Mutating a minibinder against ApaG

The target is the Co2+/Mg2+ efflux protein ApaG from a Planctomycetota bacterium, possibly a single domain of it.

Target sequence: MGLRVRAEAQYLAGESDPNRDRFFFVYRIRIENSGSVAAKLLSRRWMILDANNRREEVVGEGVVGKQPVLAPGGIFEYISYCPLRTSWGTMEGAYSFASAEGGDFQVQVGRFYLVPEGGNQIVRESRRA

Starting binder sequence: SSKLKKIYEGLKKLAEAIEKSTNPDARQLLPDVEFVEDAAKEKIDRGEEVSEKNLKIISEIYDNMYETYKAIEKGKN

Here is the predicted structure of the unmutated complex.
């Protein structure tokens, strides 16, 4: 039992310009520790595909300049962006965490859609190594 | 409008700072900062309004970019 990740995407039509192939998506992440052991978010990895199947990978330490520690029952939320050159695409990836009991583990985030008609929600359970 | 201009000026300064950085991790942010900067500039140049809801979102995105840049320059993410 461990961390859960919810992802919700939103298209900002007014900040997009389809004539210039500019499609401005944002996504809000909610990470909740439903387990009994604290965990520190170390890094993220995203695979992004646009409608032309062009792939981009984003890898980095932390999220939004932070490596939050989630105590049992703790919640961390943040918003980030995903610019696309097409009117839709997908994201999927993983977060890496360090357990307070030792060892690192990943939480997978399954594919969610970046579409003009609203947001998508994805909930994933943590996996221990 | 005046909020949007403030956000735009922040993005412009952040992009300038990143362009001067020799840290490759910081430079990875540049295309994303420029994406949002260009979108804001176009709205300003066209005299177009941005809803308060979207201004809040864009402001939060800018703050997160700035915090990410600061963390990278300190040797943290």
């Amino acid at each position: 039992m461990g961390l859960r990740v919810r992802a919700e995407a939103q298209y900002l039509a007014g900040e997009s310009d389809p004539n210039r192939d500019r499609f401005f998506f944002v996504y809000r992440i909610r990470i909740e520790n439903s387990g009994s052991v604290a965990a520190k978010l170390l890094s993220r990895r995203w695979m992004i595909l646009d409608a032309n199947n062009r792939r981009e990978e984003v890898v980095g330490e932390g999220v939004v300049g932070k490596q939050p520690v989630l105590a049992p029952g703790g919640i961390f939320e943040y918003i980030s962006y995903c610019p696309l050159r097409t009117s839709w695409g997908t994201m999927e990836g993983a977060y890496s965490f360090a357990s307070a009991e030792g060892g690192d583990f990943q939480v997978q985030v399954g594919r969610f859609y970046l579409v003009p008609e609203g947001g998508n929600q994805i909930v994933r359970e943590s996996r221990r190594a | 409008s005046s909020k949007l201009k403030k956000i735009y000026e922040g993005l412009k300064k952040l992009a300038e700072a990143i362009e001067k950085s020799t840290n490759p991790d910081a430079r990875q942010l540049l295309p994303d900062v420029e994406f949002v900067e260009d979108a804001a500039k176009e709205k300003i140049d066209r005299g177009e309004e941005v809803s308060e809801k979207n201004l809040k979102i864009i402001s939060e995105i800018y703050d997160n970019m700035y915090e990410t840049y600061k963390a990278i320059e300190k040797g943290k993410n």

Every structure and binding outcome here is a computational prediction, and none has been measured.

Q: In what direction, if any, would the binder mutation D32A move predicted binding?

A: In neither; it stays about level with the starting design, which remains the current lead. D32, on the binder's second helix, rests against target Y81 and hydrogen-bonds to it. Alanine keeps the packing and makes a hydrogen bond through its backbone, which may be why the carboxylate is dispensable. Binder E60 and I61 lose contacts with target R28 and V26, respectively, at no evident cost.

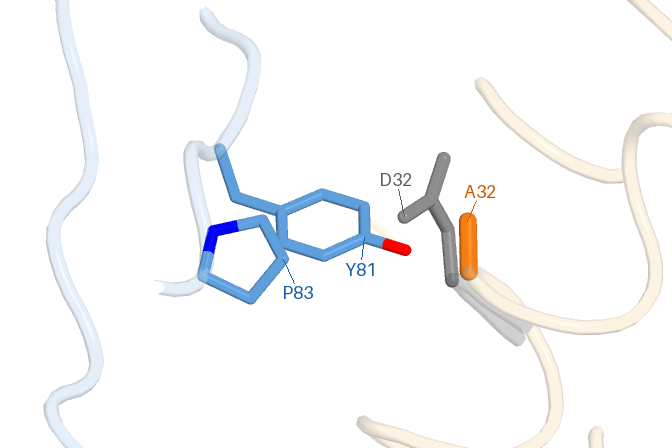
D32A beside target Y81 and P83, with the old side chain in gray, the new one in orange and target residues in blue. Here and below, any dashes link polar atoms that lie close in one sampled model; the description keeps to bonds found in a majority of the models.

Q: Does N64I help or hurt?

A: It hurts predicted binding badly. Binder N64, on the third helix, touches target V64 and hydrogen-bonds to the backbone of target I79. The variant has no reliable modelled pose, so its contacts are unknown, but an isoleucine side chain cannot supply that hydrogen bond.

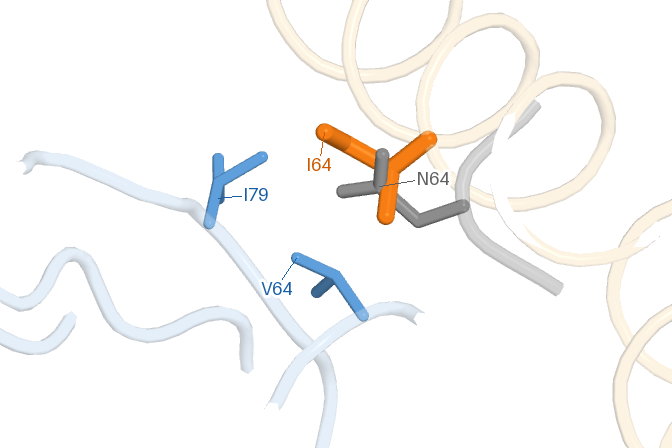
N64I with target V64 and I79.

Q: Does K43D make this a weaker binder of ApaG?

A: Yes, it is predicted to be weaker. Binder K43 reaches from the second helix to hydrogen-bond with the backbone of target G14. With aspartate, the complex cannot be placed with confidence. A short acid would probably miss that backbone, and it would bring negative charge toward target E15.

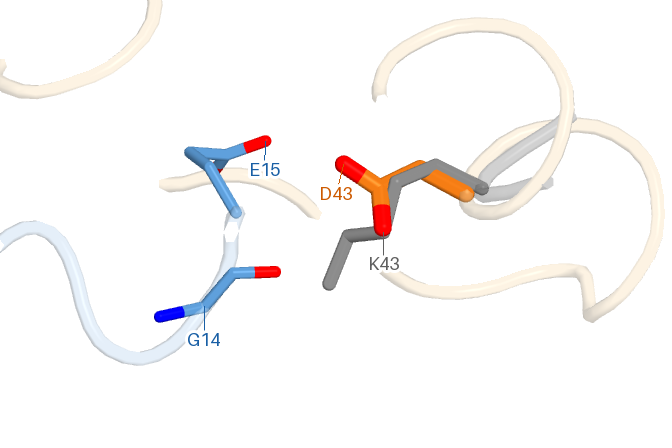
K43D with target G14 and E15.

Q: How does A39S compare with the current lead?

A: It probably outperforms it, and becomes the new lead. Binder A39, on the second helix, only grazes target E15 and R22. Serine adds a hydroxyl that hydrogen-bonds to E15. That glutamate also gains a salt bridge with binder K43 and gives up its hydrogen bond with binder N54, an exchange that seems to be favorable overall.

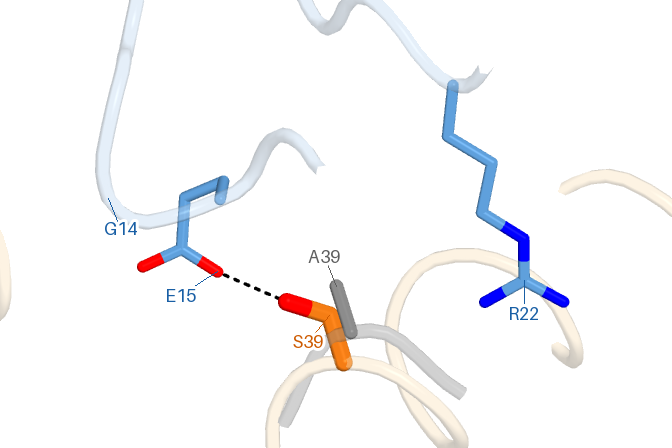
A39S with target G14, E15 and R22.

Q: Do D38Q, E42R and T68V together improve recognition of the target?

A: Yes, predicted recognition improves, and all three mutations join the lead. On the binder's second helix, D38 hardly reaches target R22, and Q38 finds no lasting partner. Binder E42 forms salt bridges with target R20 and R22 but sits near the like-charged target D17; arginine gives up both the attraction and the repulsion, and just brushes target S16. On the third helix, T68V trades a hydrogen bond to the backbone of target G65 for packing against target V64.

Nearby, binder D32 gains a salt bridge with target R22, binder S39 gains a hydrogen bond to the backbone of target G14, and binder F35 picks up target D17 while leaving target P83. With so much changing at once, no single mutation can take the credit.

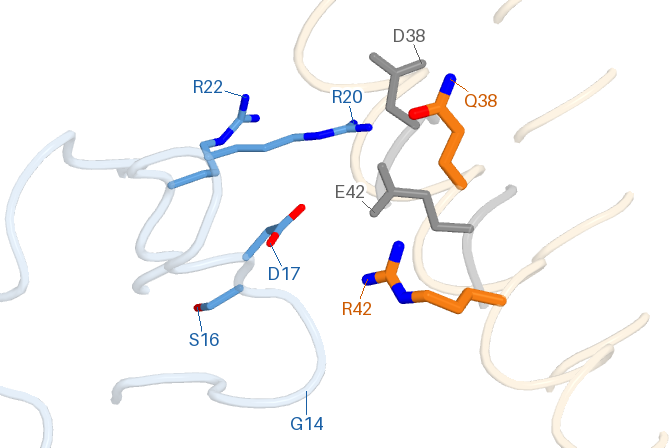
E42R and D38Q with target G14, S16, D17, R20 and R22.

Q: Is there any binding penalty from S39E?

A: Yes, a large predicted one. Binder S39 nestles against target E15 and hydrogen-bonds to both it and the backbone of target G14. Glutamate loses those bonds and scarcely meets E15, plausibly because it is longer and carries the same charge. The contacts of binder D32 with target R22 and binder F35 with target D17 go too.

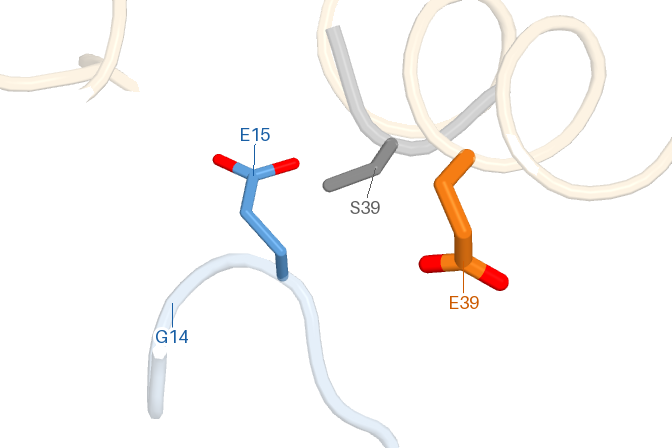
S39E with target G14 and E15.

Q: Which way, if any, would E60Y move binding?

A: Sharply downward, by prediction. Binder E60, on the third helix, forms a salt bridge with target R28 and lies against target I79, both on strands. Tyrosine yields no dependable pose. It removes the charge and adds a bulky ring, and this variant alone cannot say which matters more.

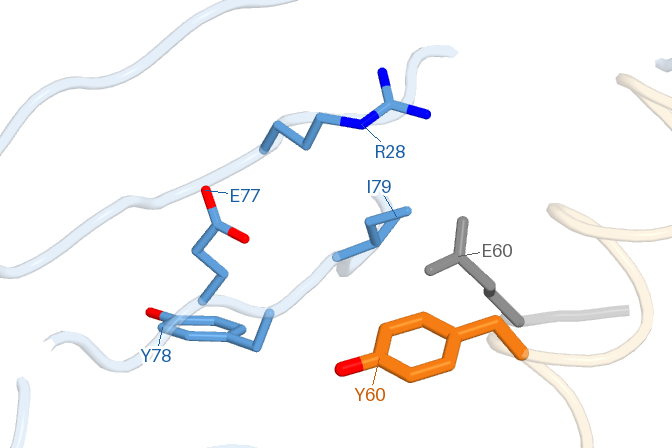
E60Y with target R28, E77, Y78 and I79.

Q: Does E60Q help or hurt?

A: Neither; predicted binding is about the same, and the lead keeps E60. Glutamine loses the salt bridge with target R28 but still packs against target I79. The charge therefore looks optional when a polar side chain of similar shape takes its place, suggesting that tyrosine's problem is its bulk or shape.

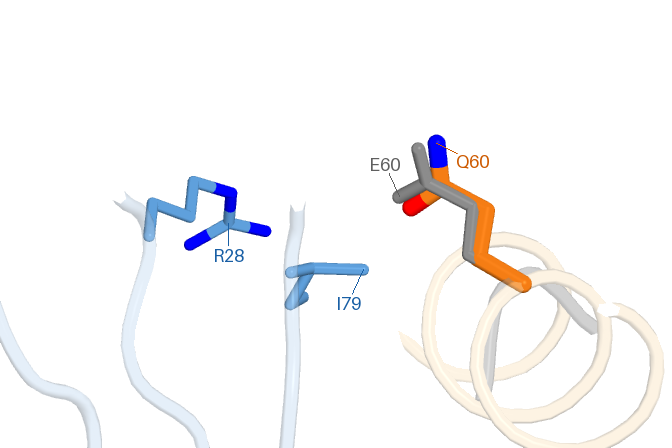
E60Q with target R28 and I79.

Q: Does S39A make the current lead a weaker binder?

A: Yes, much weaker in the prediction. The restored alanine still touches target E15, but the hydrogen bonds to E15 and the backbone of target G14 disappear. Binder K43 also loses its bond to G14, and binder I57 comes away from target L12. The serine hydroxyl appears to help hold this whole stretch of the target against the binder.

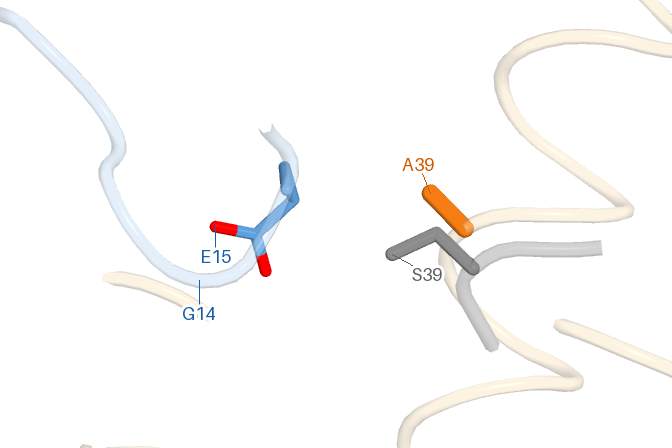
S39A with target G14 and E15.

Q: How does a variant with P31W, D32Y and I58F compare with the current lead?

A: It probably underperforms by a wide margin. In the lead, binder P31 skims target R22, binder D32 pairs with R22 and bonds to target Y81, and binder I58, on the third helix, rests on target E15. The variant has no trustworthy pose. Three new aromatic rings could crowd the interface, but their effects cannot be separated.

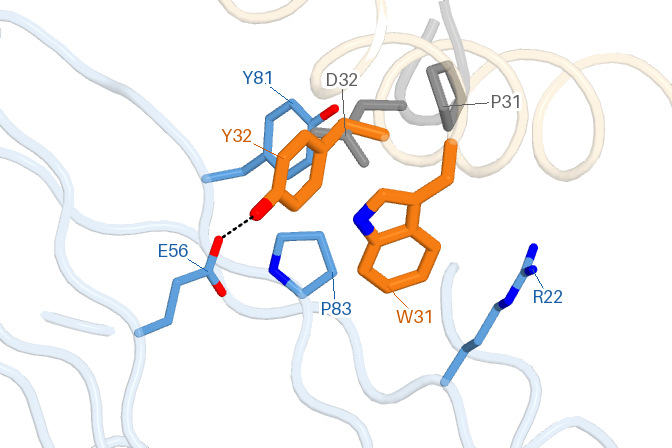
D32Y and P31W with target R22, E56, Y81 and P83.

Q: Does F35W confer improved recognition of the target?

A: Yes, predicted recognition improves greatly, and this variant becomes the lead. Binder F35, on the second helix, lies against target E15, S16, D17 and R22. Tryptophan keeps D17 and R22, adds packing against target R20 and F24, and hydrogen-bonds to the backbone of E15. Its larger ring system probably fills the space between the target's loop and strand better, while its ring NH offers a donor that phenylalanine lacks.

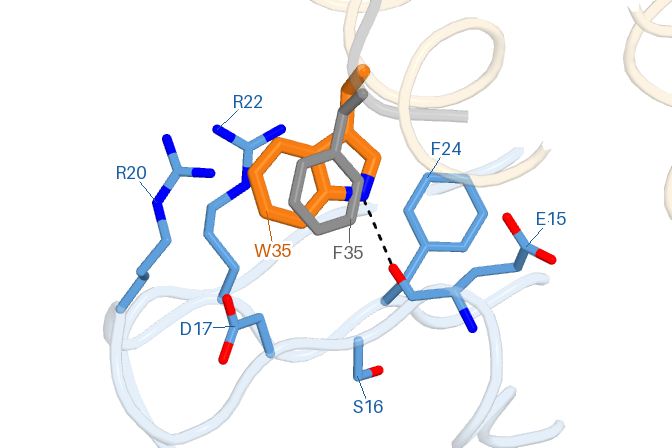
F35W with target E15, S16, D17, R20, R22 and F24.

Q: Any binding penalty from I58L?

A: None is predicted, and no bonus either, so the lead keeps I58. Leucine sits against target E15 as isoleucine does, and neighboring binder I57 picks up a contact with target I79. Either of these equally sized nonpolar side chains seems to do the job.

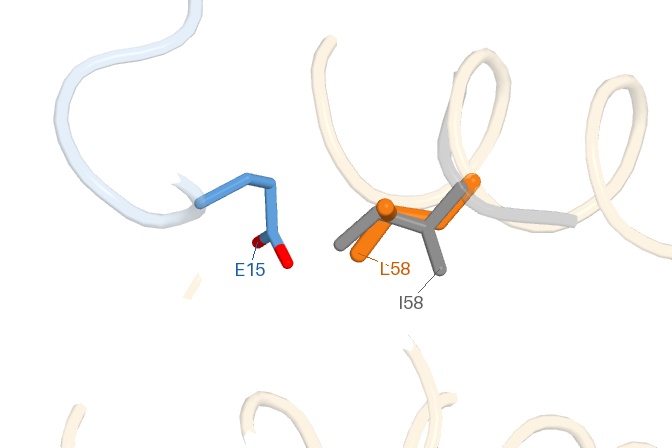
I58L with target E15.

Q: In what direction, if any, would D32N, I57M and A71K together move binding?

A: Far downward, according to the model. In the lead, binder D32 bonds to target Y81. On the third helix, binder I57 packs against target L12 and V26, and binder A71 lies against target G65. No convincing pose emerges for the variant. Methionine might fit the nonpolar patch poorly, or lysine might be too long beside the glycine, but none of the three mutations is tested alone.

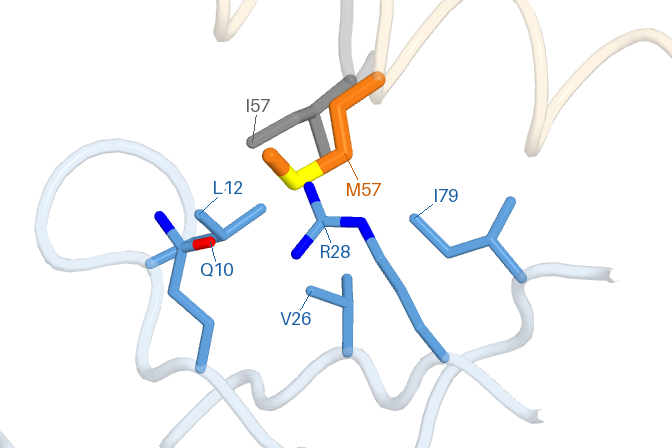
I57M with target Q10, L12, V26, R28 and I79.

Q: Does N64A help or hurt?

A: It hurts, with a large predicted loss. Like the binder's asparagine, alanine touches target V64, but it drops the hydrogen bond to the backbone of target I79. Binder K56 also ends up near target R28, another positive charge. Since both a small and a larger nonpolar replacement fare badly, the asparagine's hydrogen bond is the likely missing piece.

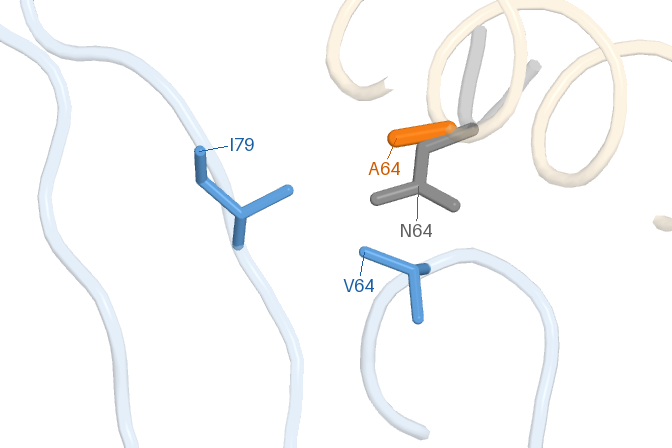
N64A with target V64 and I79.

Q: Does E60I make this a weaker binder?

A: Yes, it is expected to be weaker. Isoleucine keeps the packing against target I79 and loses the salt bridge with target R28. Glutamine lost that bridge harmlessly in an earlier lead, so the cause is more likely the branched, nonpolar side chain. Binder I61 also loses touch with I79, and binder W35 with target R20, hinting at a shifted fit.

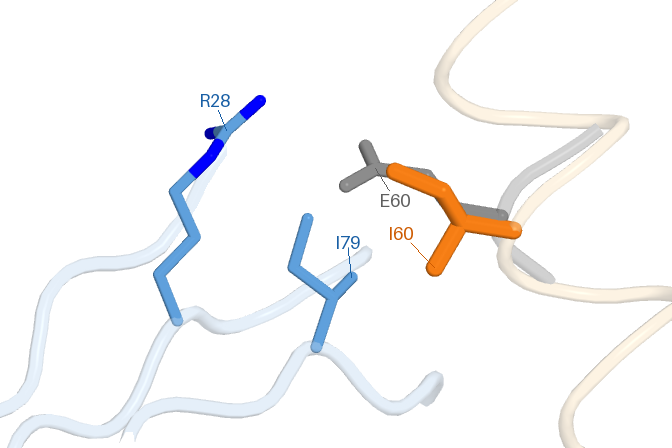
E60I with target R28 and I79.

Q: How does a variant with E60D, I61L and N64R compare with the current lead?

A: It probably falls far short. These third-helix positions all meet target I79: binder E60 packs on it while pairing with target R28, binder I61 spans it and target V26, S80 and Y81, and binder N64 bonds to its backbone. The variant's pose is too uncertain to read. Losing N64 could be enough, given the single mutations there, though the other changes may contribute.

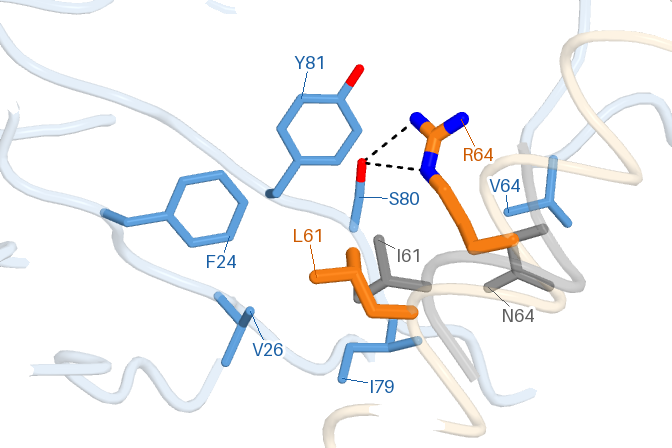
I61L and N64R with target F24, V26, V64, I79, S80 and Y81.

Q: Do W35H, I58V and E60D together improve recognition of the target?

A: No, predicted recognition worsens greatly. Histidine at binder position 35 keeps the hydrogen bond to the backbone of target E15 and adds one to target R22. It still packs on R22 and target F24, but no longer on target D17 or R20. Binder V58 barely reaches E15, while binder D60 loses target R28 and only grazes target I79. Binder V36 also leaves F24. All three replacements are smaller, so reduced packing is a plausible shared cause.

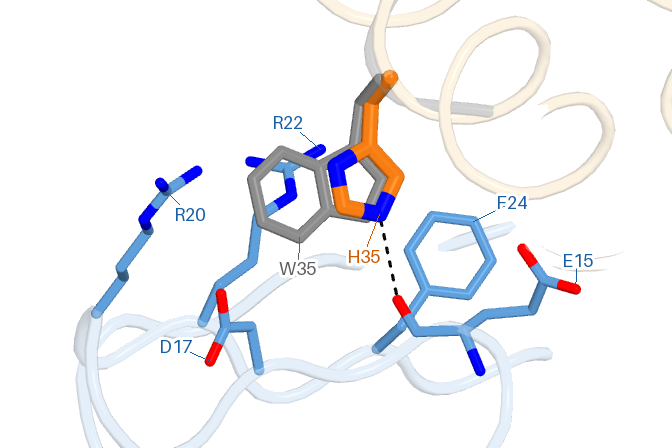
W35H with target E15, D17, R20, R22 and F24.

Q: Is there any binding penalty from I58R?

A: Yes, a heavy one is predicted. Binder I58 packs against target E15, and although arginine could in principle pair with that acid, the variant has no confident pose. The contacts do not explain why. One possibility is that a long, charged side chain disturbs a spot suited to isoleucine or leucine.

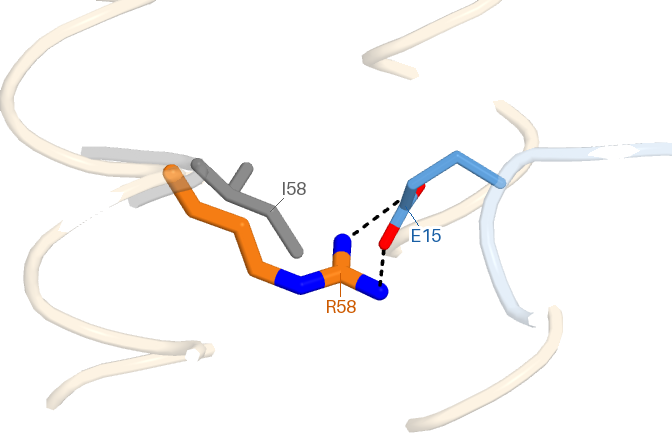
I58R with target E15.

The best design overall is the lead that emerged from the F35W variant, carrying F35W, D38Q, A39S, E42R and T68V. It has a confidently modelled interface and is predicted to bind far better than the starting design.

Final binder sequence: SSKLKKIYEGLKKLAEAIEKSTNPDARQLLPDVEWVEQSAKRKIDRGEEVSEKNLKIISEIYDNMYEVYKAIEKGKN

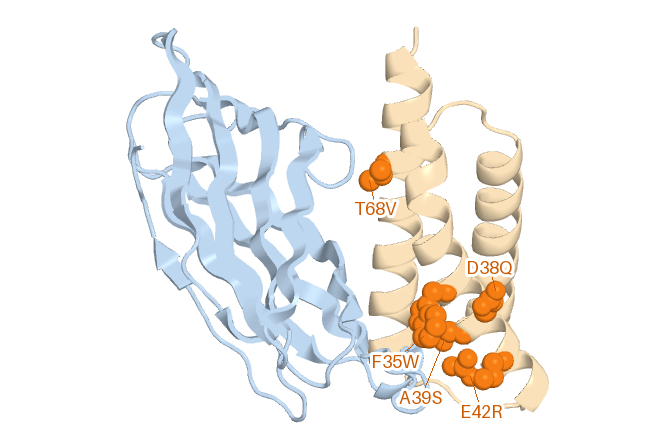
The final complex, with the target in pale blue, the binder in pale orange and side chains that differ from the start as orange spheres.

So what does ApaG want from a binder? On the binder's second helix, the predictions favor tryptophan at 35, where a broad ring covers target D17, R20, R22 and F24 and bonds to the backbone of target E15. They also favor a small hydroxyl at binder 39 and lysine at binder 43, both engaging target G14 and E15. Binder 32 tolerates alanine in the starting design, and the salt bridges of binder E42 can be given up, at least alongside D38Q and T68V.

On the third helix, the predictions favor asparagine at 64 to bond with the backbone of target I79, glutamate or glutamine at 60, and isoleucine or leucine at 58. Binder I57, I61 and M65 provide nonpolar packing across target L12, V26, I79 and Y81, while binder V68 and A71 meet the loop at target V64 and G65, though none of these is varied alone.

The predictions argue against acids at binder 39 or 43, alanine at 39, nonpolar replacements at 64, tyrosine or isoleucine at 60, and arginine at 58. Overall, they favor well-fitted side chains that hydrogen-bond to the target's backbone over simply matching opposite charges.